# Shaping a nanobody against a plant small nuclear ribonucleoprotein

The target is the probable small nuclear ribonucleoprotein G of Arabidopsis thaliana. The site is built mostly from strands and their connecting loops, where hydrophobic side chains lie among charged and polar ones.

Target sequence: MSRSGQPPDLKKYMDKKLQIKLNANRMVTGTLRGFDQFMNLVVDNTVEVNGNDKTDIGMVVIRGNSIVTVEALEPVGRSS

The binder is a 125-residue nanobody that starts as: QVQLQESGGGLVQPGGSLRLSCAASGFTIRDYIVGWFRQAPGKEREFVAASTVRSGLTNYADSVKGRFTISTDNAKNTVYLQMNSLNSGDTAVYYCAAISEEDADIIRESDFKYWGQGTQVTVSS

The predicted pose of the binder on its target:
Amino acid sequence: MSRSGQPPDLKKYMDKKLQIKLNANRMVTGTLRGFDQFMNLVVDNTVEVNGNDKTDIGMVVIRGNSIVTVEALEPVGRSS
Amino acid sequence: QVQLQESGGGLVQPGGSLRLSCAASGFTIRDYIVGWFRQAPGKEREFVAASTVRSGLTNYADSVKGRFTISTDNAKNTVYLQMNSLNSGDTAVYYCAAISEEDADIIRESDFKYWGQGTQVTVSS
Repeated sequence: MSRSGQPPDLKKYMDKKLQIKLNANRMVTGTLRGFDQFMNLVVDNTVEVNGNDKTDIGMVVIRGNSIVTVEALEPVGRSS
Repeated sequence: QVQLQESGGGLVQPGGSLRLSCAASGFTIRDYIVGWFRQAPGKEREFVAASTVRSGLTNYADSVKGRFTISTDNAKNTVYLQMNSLNSGDTAVYYCAAISEEDADIIRESDFKYWGQGTQVTVSS
């Protein structure tokens, strides 16, 4: 049973590979290199995923207002 | 007219330092993402550093991390690139570029809209 609405602790995700779902059903994966209070993200080694098509787009900034979910693809620290 | 003007380039010996400036006119850099890029002769332009000016979110290419620092003076509408411990691999024309935070959801090098003319940095032994 997955859960809704729980914001991720982005400090725990630093330097981890993430899956980031954006609005309009877009998705990218990449390594988190930074974030701010608006959830704008700096992501490196970024791959834009469209079905079976994957496109390397390098280092990007992702606007926080476009993010639907952020999931770690590696083990991260969990809340207490 | 929206314009970016780089300055501060020059000839420097290995191990030396330079500070590049990117002065903006026609827009307020606080609402923009400002990036630094460089292009050496015969090579493709590559990312160096970027900042979301309003929030101060920065990132650096691995090749410059720990040696280069991006910073901002909002009162002067100017972004700086402090370059330390320079080596011959840093020889290039350096460009600043900007895009409004509102113009894209995913911002990559190809999305930067405004570009300066470039300033030459030459590291010679």

Each chain is numbered sequentially, without an antibody numbering scheme. All structures and binding outcomes here are computed, not measured. Each step alters the parent sequence, meaning the best design so far.

## CDR2 and the target's strands

Step 1. With R54G, the binder's predicted hold on the target loosens. Neither side chain makes a lasting target contact from this CDR2 position, although two contacts disappear elsewhere: binder D105 against target R26, and binder I107 against target R63. Glycine may make the loop too flexible, and R54 stays.

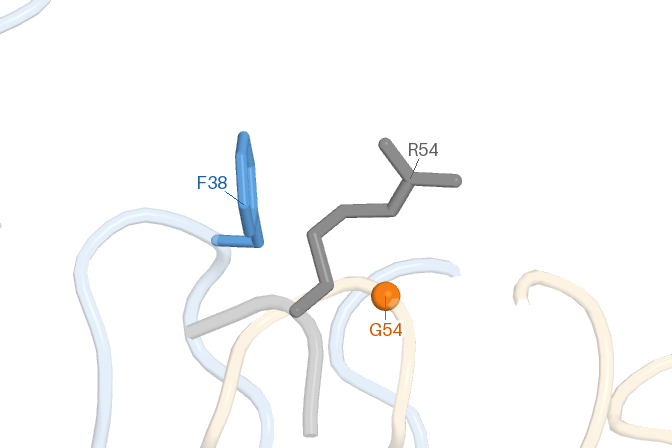
R54G near target F38, with the old side chain gray, the new one orange and the target blue. Here and below, any dashes link polar atoms that lie close in one sampled model; only those that persist from model to model count as bonds in the text.

Step 2. With T52I and E109N, modelled binding comes out far stronger than for the parent sequence. In CDR2, T52 only grazes target D36 and V61, whereas I52 rests against target N40 and V61. In CDR3, E109 has no stable partner and N109 just brushes target M59. Binder R108 also gains contact with target V60. Better hydrophobic packing by isoleucine is a plausible cause, but neither change is tested alone. Both are carried forward.

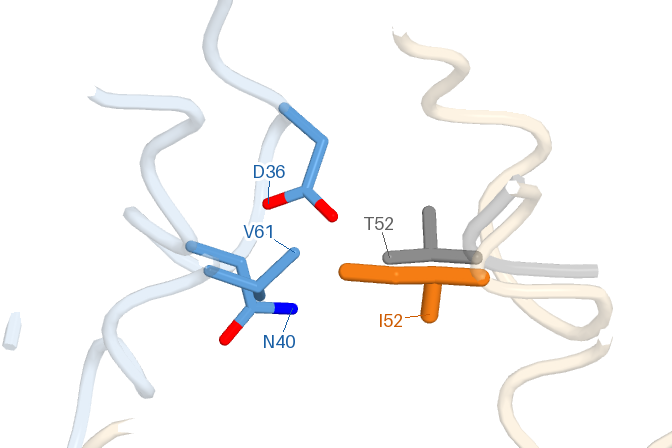
T52I with target D36, N40 and V61.

Step 3. The pair I52V and L57Q is predicted to reduce affinity sharply. In the parent sequence, binder I52 meets target N40 and V61, while binder L57 lies across target G34, F35, D36, N40 and V42. The variant cannot be placed reliably on the target. Shrinking one hydrophobic side chain and making the other polar may undermine this patch, and neither change is kept.

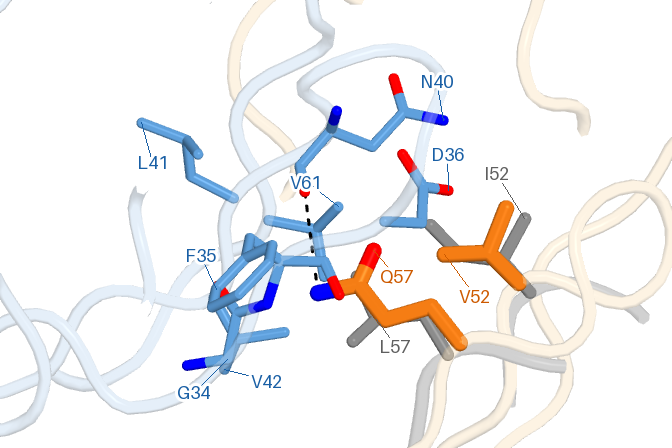
I52V and L57Q with target G34, F35, D36, N40, L41, V42 and V61.

## Polar contacts of CDR3 and CDR2

Step 4. Once R108Y is introduced in CDR3, the computed interaction weakens greatly. Both side chains lie against target I57 and V60, but arginine's salt bridge to target E48 becomes a hydrogen bond from tyrosine. Binder L57 also loses contact with target N40. A neutral donor seems a poor substitute for a positive charge here.

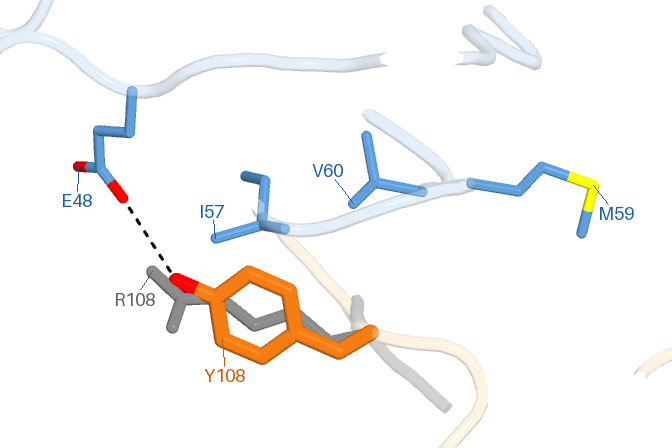
R108Y with target E48, I57, M59 and V60.

Step 5. If D105T is made in CDR3, the binder is expected to bind worse. D105 forms a salt bridge with target R26, a hydrogen bond to target S66 and a backbone-to-backbone hydrogen bond with target R63. Threonine retains both hydrogen bonds but loses all contact with R26, which points to the value of the charge pair.

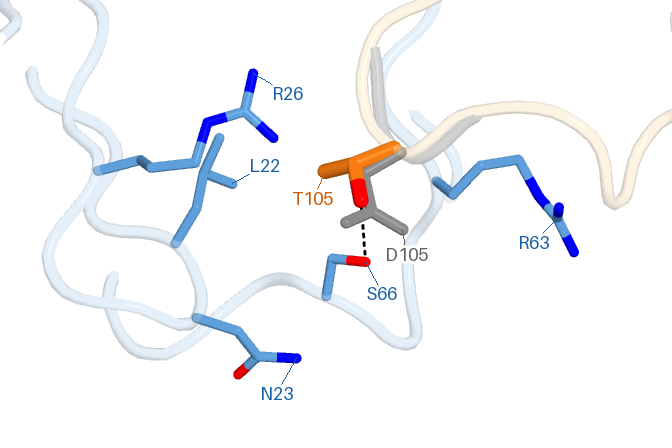
D105T with target L22, N23, R26, R63 and S66.

Step 6. The S55F variant is predicted to engage the target far less strongly than the parent sequence does. In CDR2, S55 hydrogen-bonds to target D36 and nestles against it and target F38. No dependable bound arrangement emerges with phenylalanine, which lacks the hydroxyl and is probably too bulky for this spot.

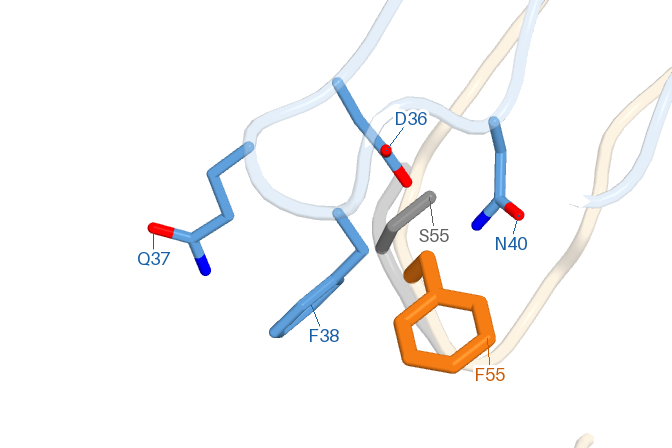
S55F with target D36, Q37, F38 and N40.

Step 7. With A104W in CDR3, the modelled grip loosens markedly. Alanine and tryptophan both only skim target R63, though binder I107 loses its contact with that arginine. These contacts do not explain so large an effect.

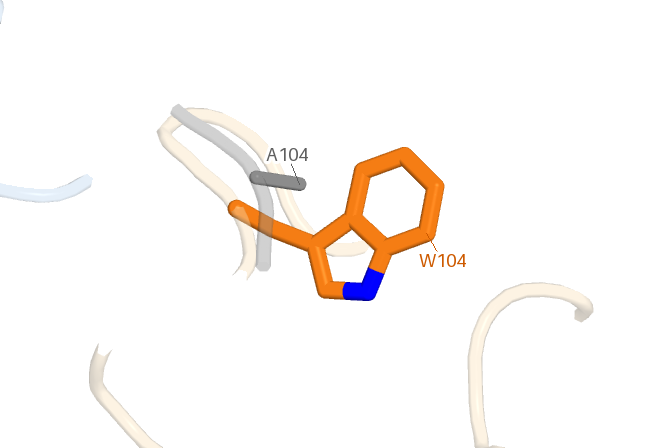
A104W, with no target residue near enough to be drawn.

Step 8. With D105L, predicted binding comes out far weaker than for the parent sequence. Leucine keeps the backbone bond to target R63 and still touches target S66, but gives up both the salt bridge to target R26 and the hydrogen bond to S66. That second loss may be why it fares worse than threonine.

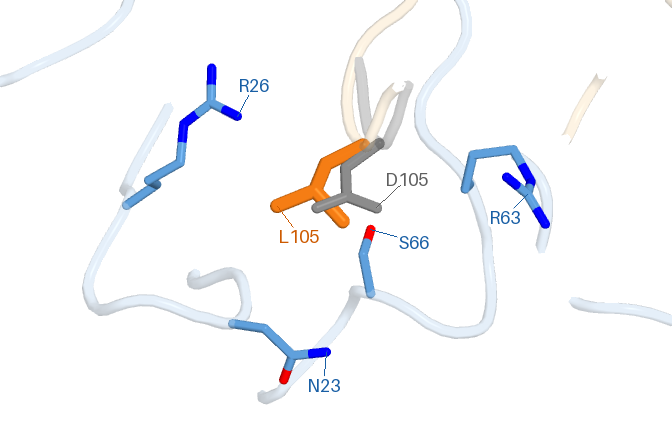
D105L with target N23, R26, R63 and S66.

Step 9. R108L is computed to be a strongly affinity-reducing change. Leucine preserves the packing against target I57 and V60 but cannot pair with target E48. Nearby, binder I106 gains contact with target R26 and binder I107 loses target R63. Together, tyrosine and leucine suggest that packing at position 108 is insufficient without the charge.

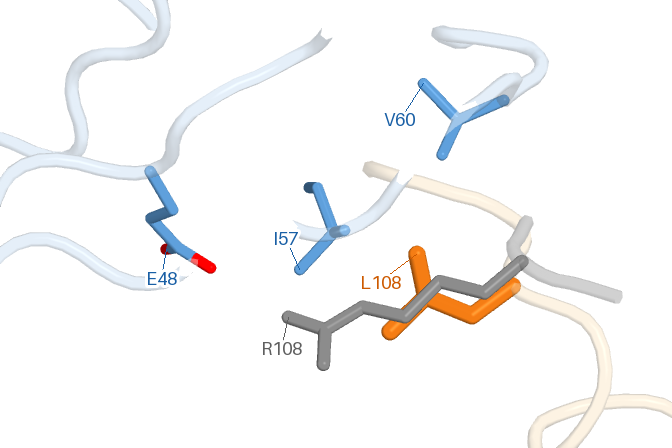
R108L with target E48, I57 and V60.

## CDR3 and the margins of the interface

Step 10. Once E101L is introduced in CDR3, the predicted interaction strengthens. E101 has a backbone hydrogen bond to target R63, whereas L101 makes only glancing contact with target N40, V61 and R63. Binder I107 also loses its contact with R63. The contacts offer no clear reason for the gain, though leucine may be easier than a carboxylate to shield from water. E101L joins the parent sequence.

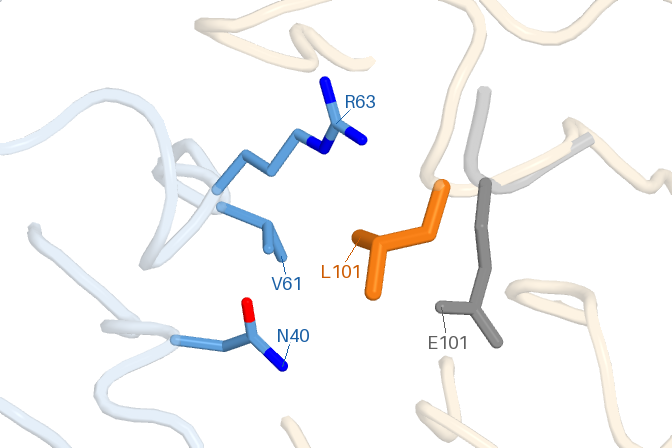
E101L with target N40, V61 and R63.

Step 11. If D105L is made in this new background, the binder is again expected to bind worse, though the drop is less severe. The salt bridge to target R26 and the hydrogen bond to target S66 vanish as before, and binder R108 also loses its salt bridge with target E48. Aspartate stays.

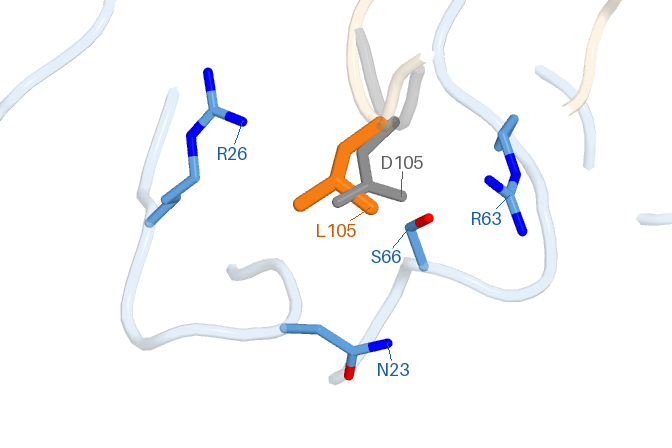
D105L with target N23, R26, R63 and S66 drawn around it.

Step 12. The S100R variant is modelled to engage the target about as strongly as the parent sequence does. Neither serine nor arginine finds a steady partner from this CDR3 position, and the change is not adopted here.

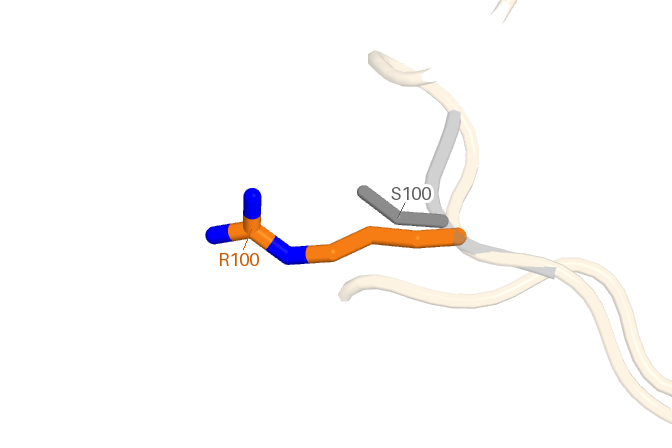
S100R, with no target residue close enough to show.

Step 13. With R30I in CDR1, the predicted hold is essentially unchanged. Neither side chain has a persistent target contact, which probably explains why the charge is dispensable. The parent sequence keeps R30.

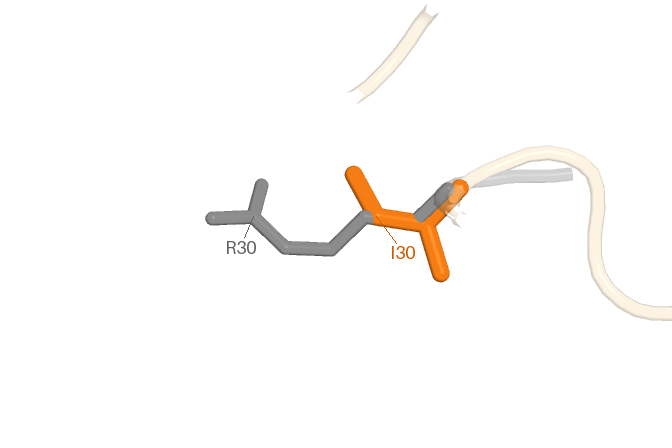
R30I, with no target residue within drawing range.

## Across the CDR2 and CDR3 surface

Step 14. With S55D, computed binding comes out far weaker than for the parent sequence. Aspartate still touches target D36 and F38 and adds a hydrogen bond to target N40. However, it replaces serine's hydrogen bond to D36 with two negative charges close together, and binder R54 loses contact with target F38. Repulsion likely outweighs the new bond.

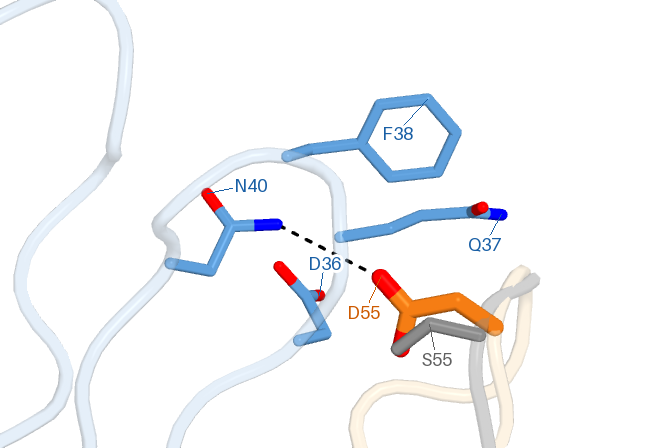
S55D with target D36, Q37, F38 and N40.

Step 15. The combination of L57I, T58V, D105A and I106K is predicted to lower affinity greatly. In the parent sequence, binder L57 covers target G34, F35, D36 and V42, and binder T58 grazes that valine. Binder D105 pairs with target R26, and binder I106 sits against target L22 and V60. The variant has no trustworthy placement. Removing a salt bridge and putting lysine on a hydrophobic patch are both plausible causes, but the four changes cannot be separated.

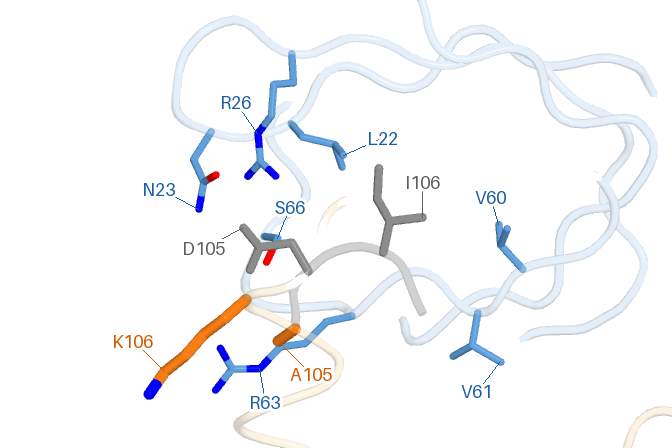
D105A and I106K laid onto the earlier design's pose, with target L22, N23, R26, V60, V61, R63 and S66.

Step 16. Once I33V, N59M, S100R and A104K are introduced, the modelled interaction strengthens. In CDR2, methionine keeps asparagine's contacts with target V42 and M59 and also reaches target V61, which CDR1 position 33 releases on becoming valine. Binder R100 has no stable partner, K104 only skims target R63 as alanine does, and binder D105 loses its hydrogen bond to target S66. Methionine plausibly suits its three hydrophobic neighbours, but the gain belongs to the group, and all four changes are kept.

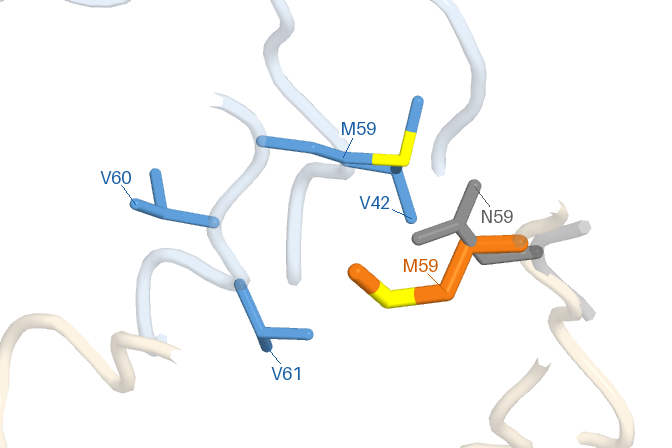
Binder N59M with target V42, M59, V60 and V61.

## The interface as a whole

The best design carries I33V, T52I, N59M, S100R, E101L, A104K and E109N. It is predicted to bind far better than the start, with a confidently modelled interface.

Its sequence is: QVQLQESGGGLVQPGGSLRLSCAASGFTIRDYVVGWFRQAPGKEREFVAASIVRSGLTMYADSVKGRFTISTDNAKNTVYLQMNSLNSGDTAVYYCAAIRLEDKDIIRNSDFKYWGQGTQVTVSS

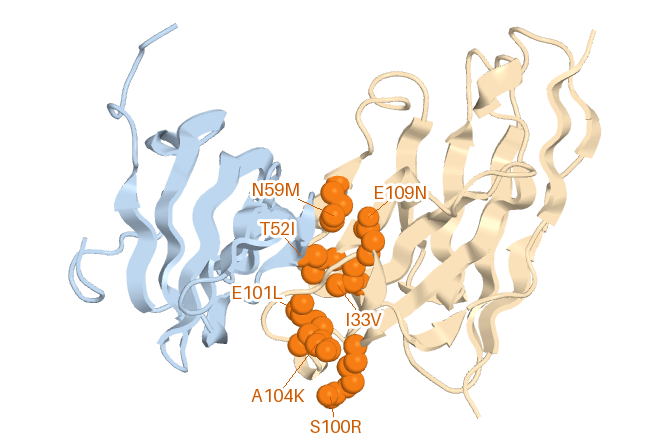
The whole final complex, with the target pale blue, the binder pale orange and side chains that differ from the start as orange spheres.

The predictions favor hydrophobic side chains over the target's strands: binder I52, L57 and M59 around target V42 and V61, and binder I106 against target L22 and V60. Support for these comes from contacts and grouped changes, while the preference for leucine over glutamate at binder 101 is shown by a single change. Backbone hydrogen bonds from binder D105 and I107 align CDR3 with target R63 and V61.

Around this core, the predictions favor matched polar groups: aspartate at binder 105 for target R26 and R63, arginine at binder 108 for target E48, and a small hydrogen-bond donor, serine, at binder 55 for target D36. Binder positions 30 and 100 tolerate the substitutions tried. In the binder, the predictions argue against neutralizing 105 or 108, placing bulk or negative charge at 55, and introducing glycine at 54 or tryptophan at 104.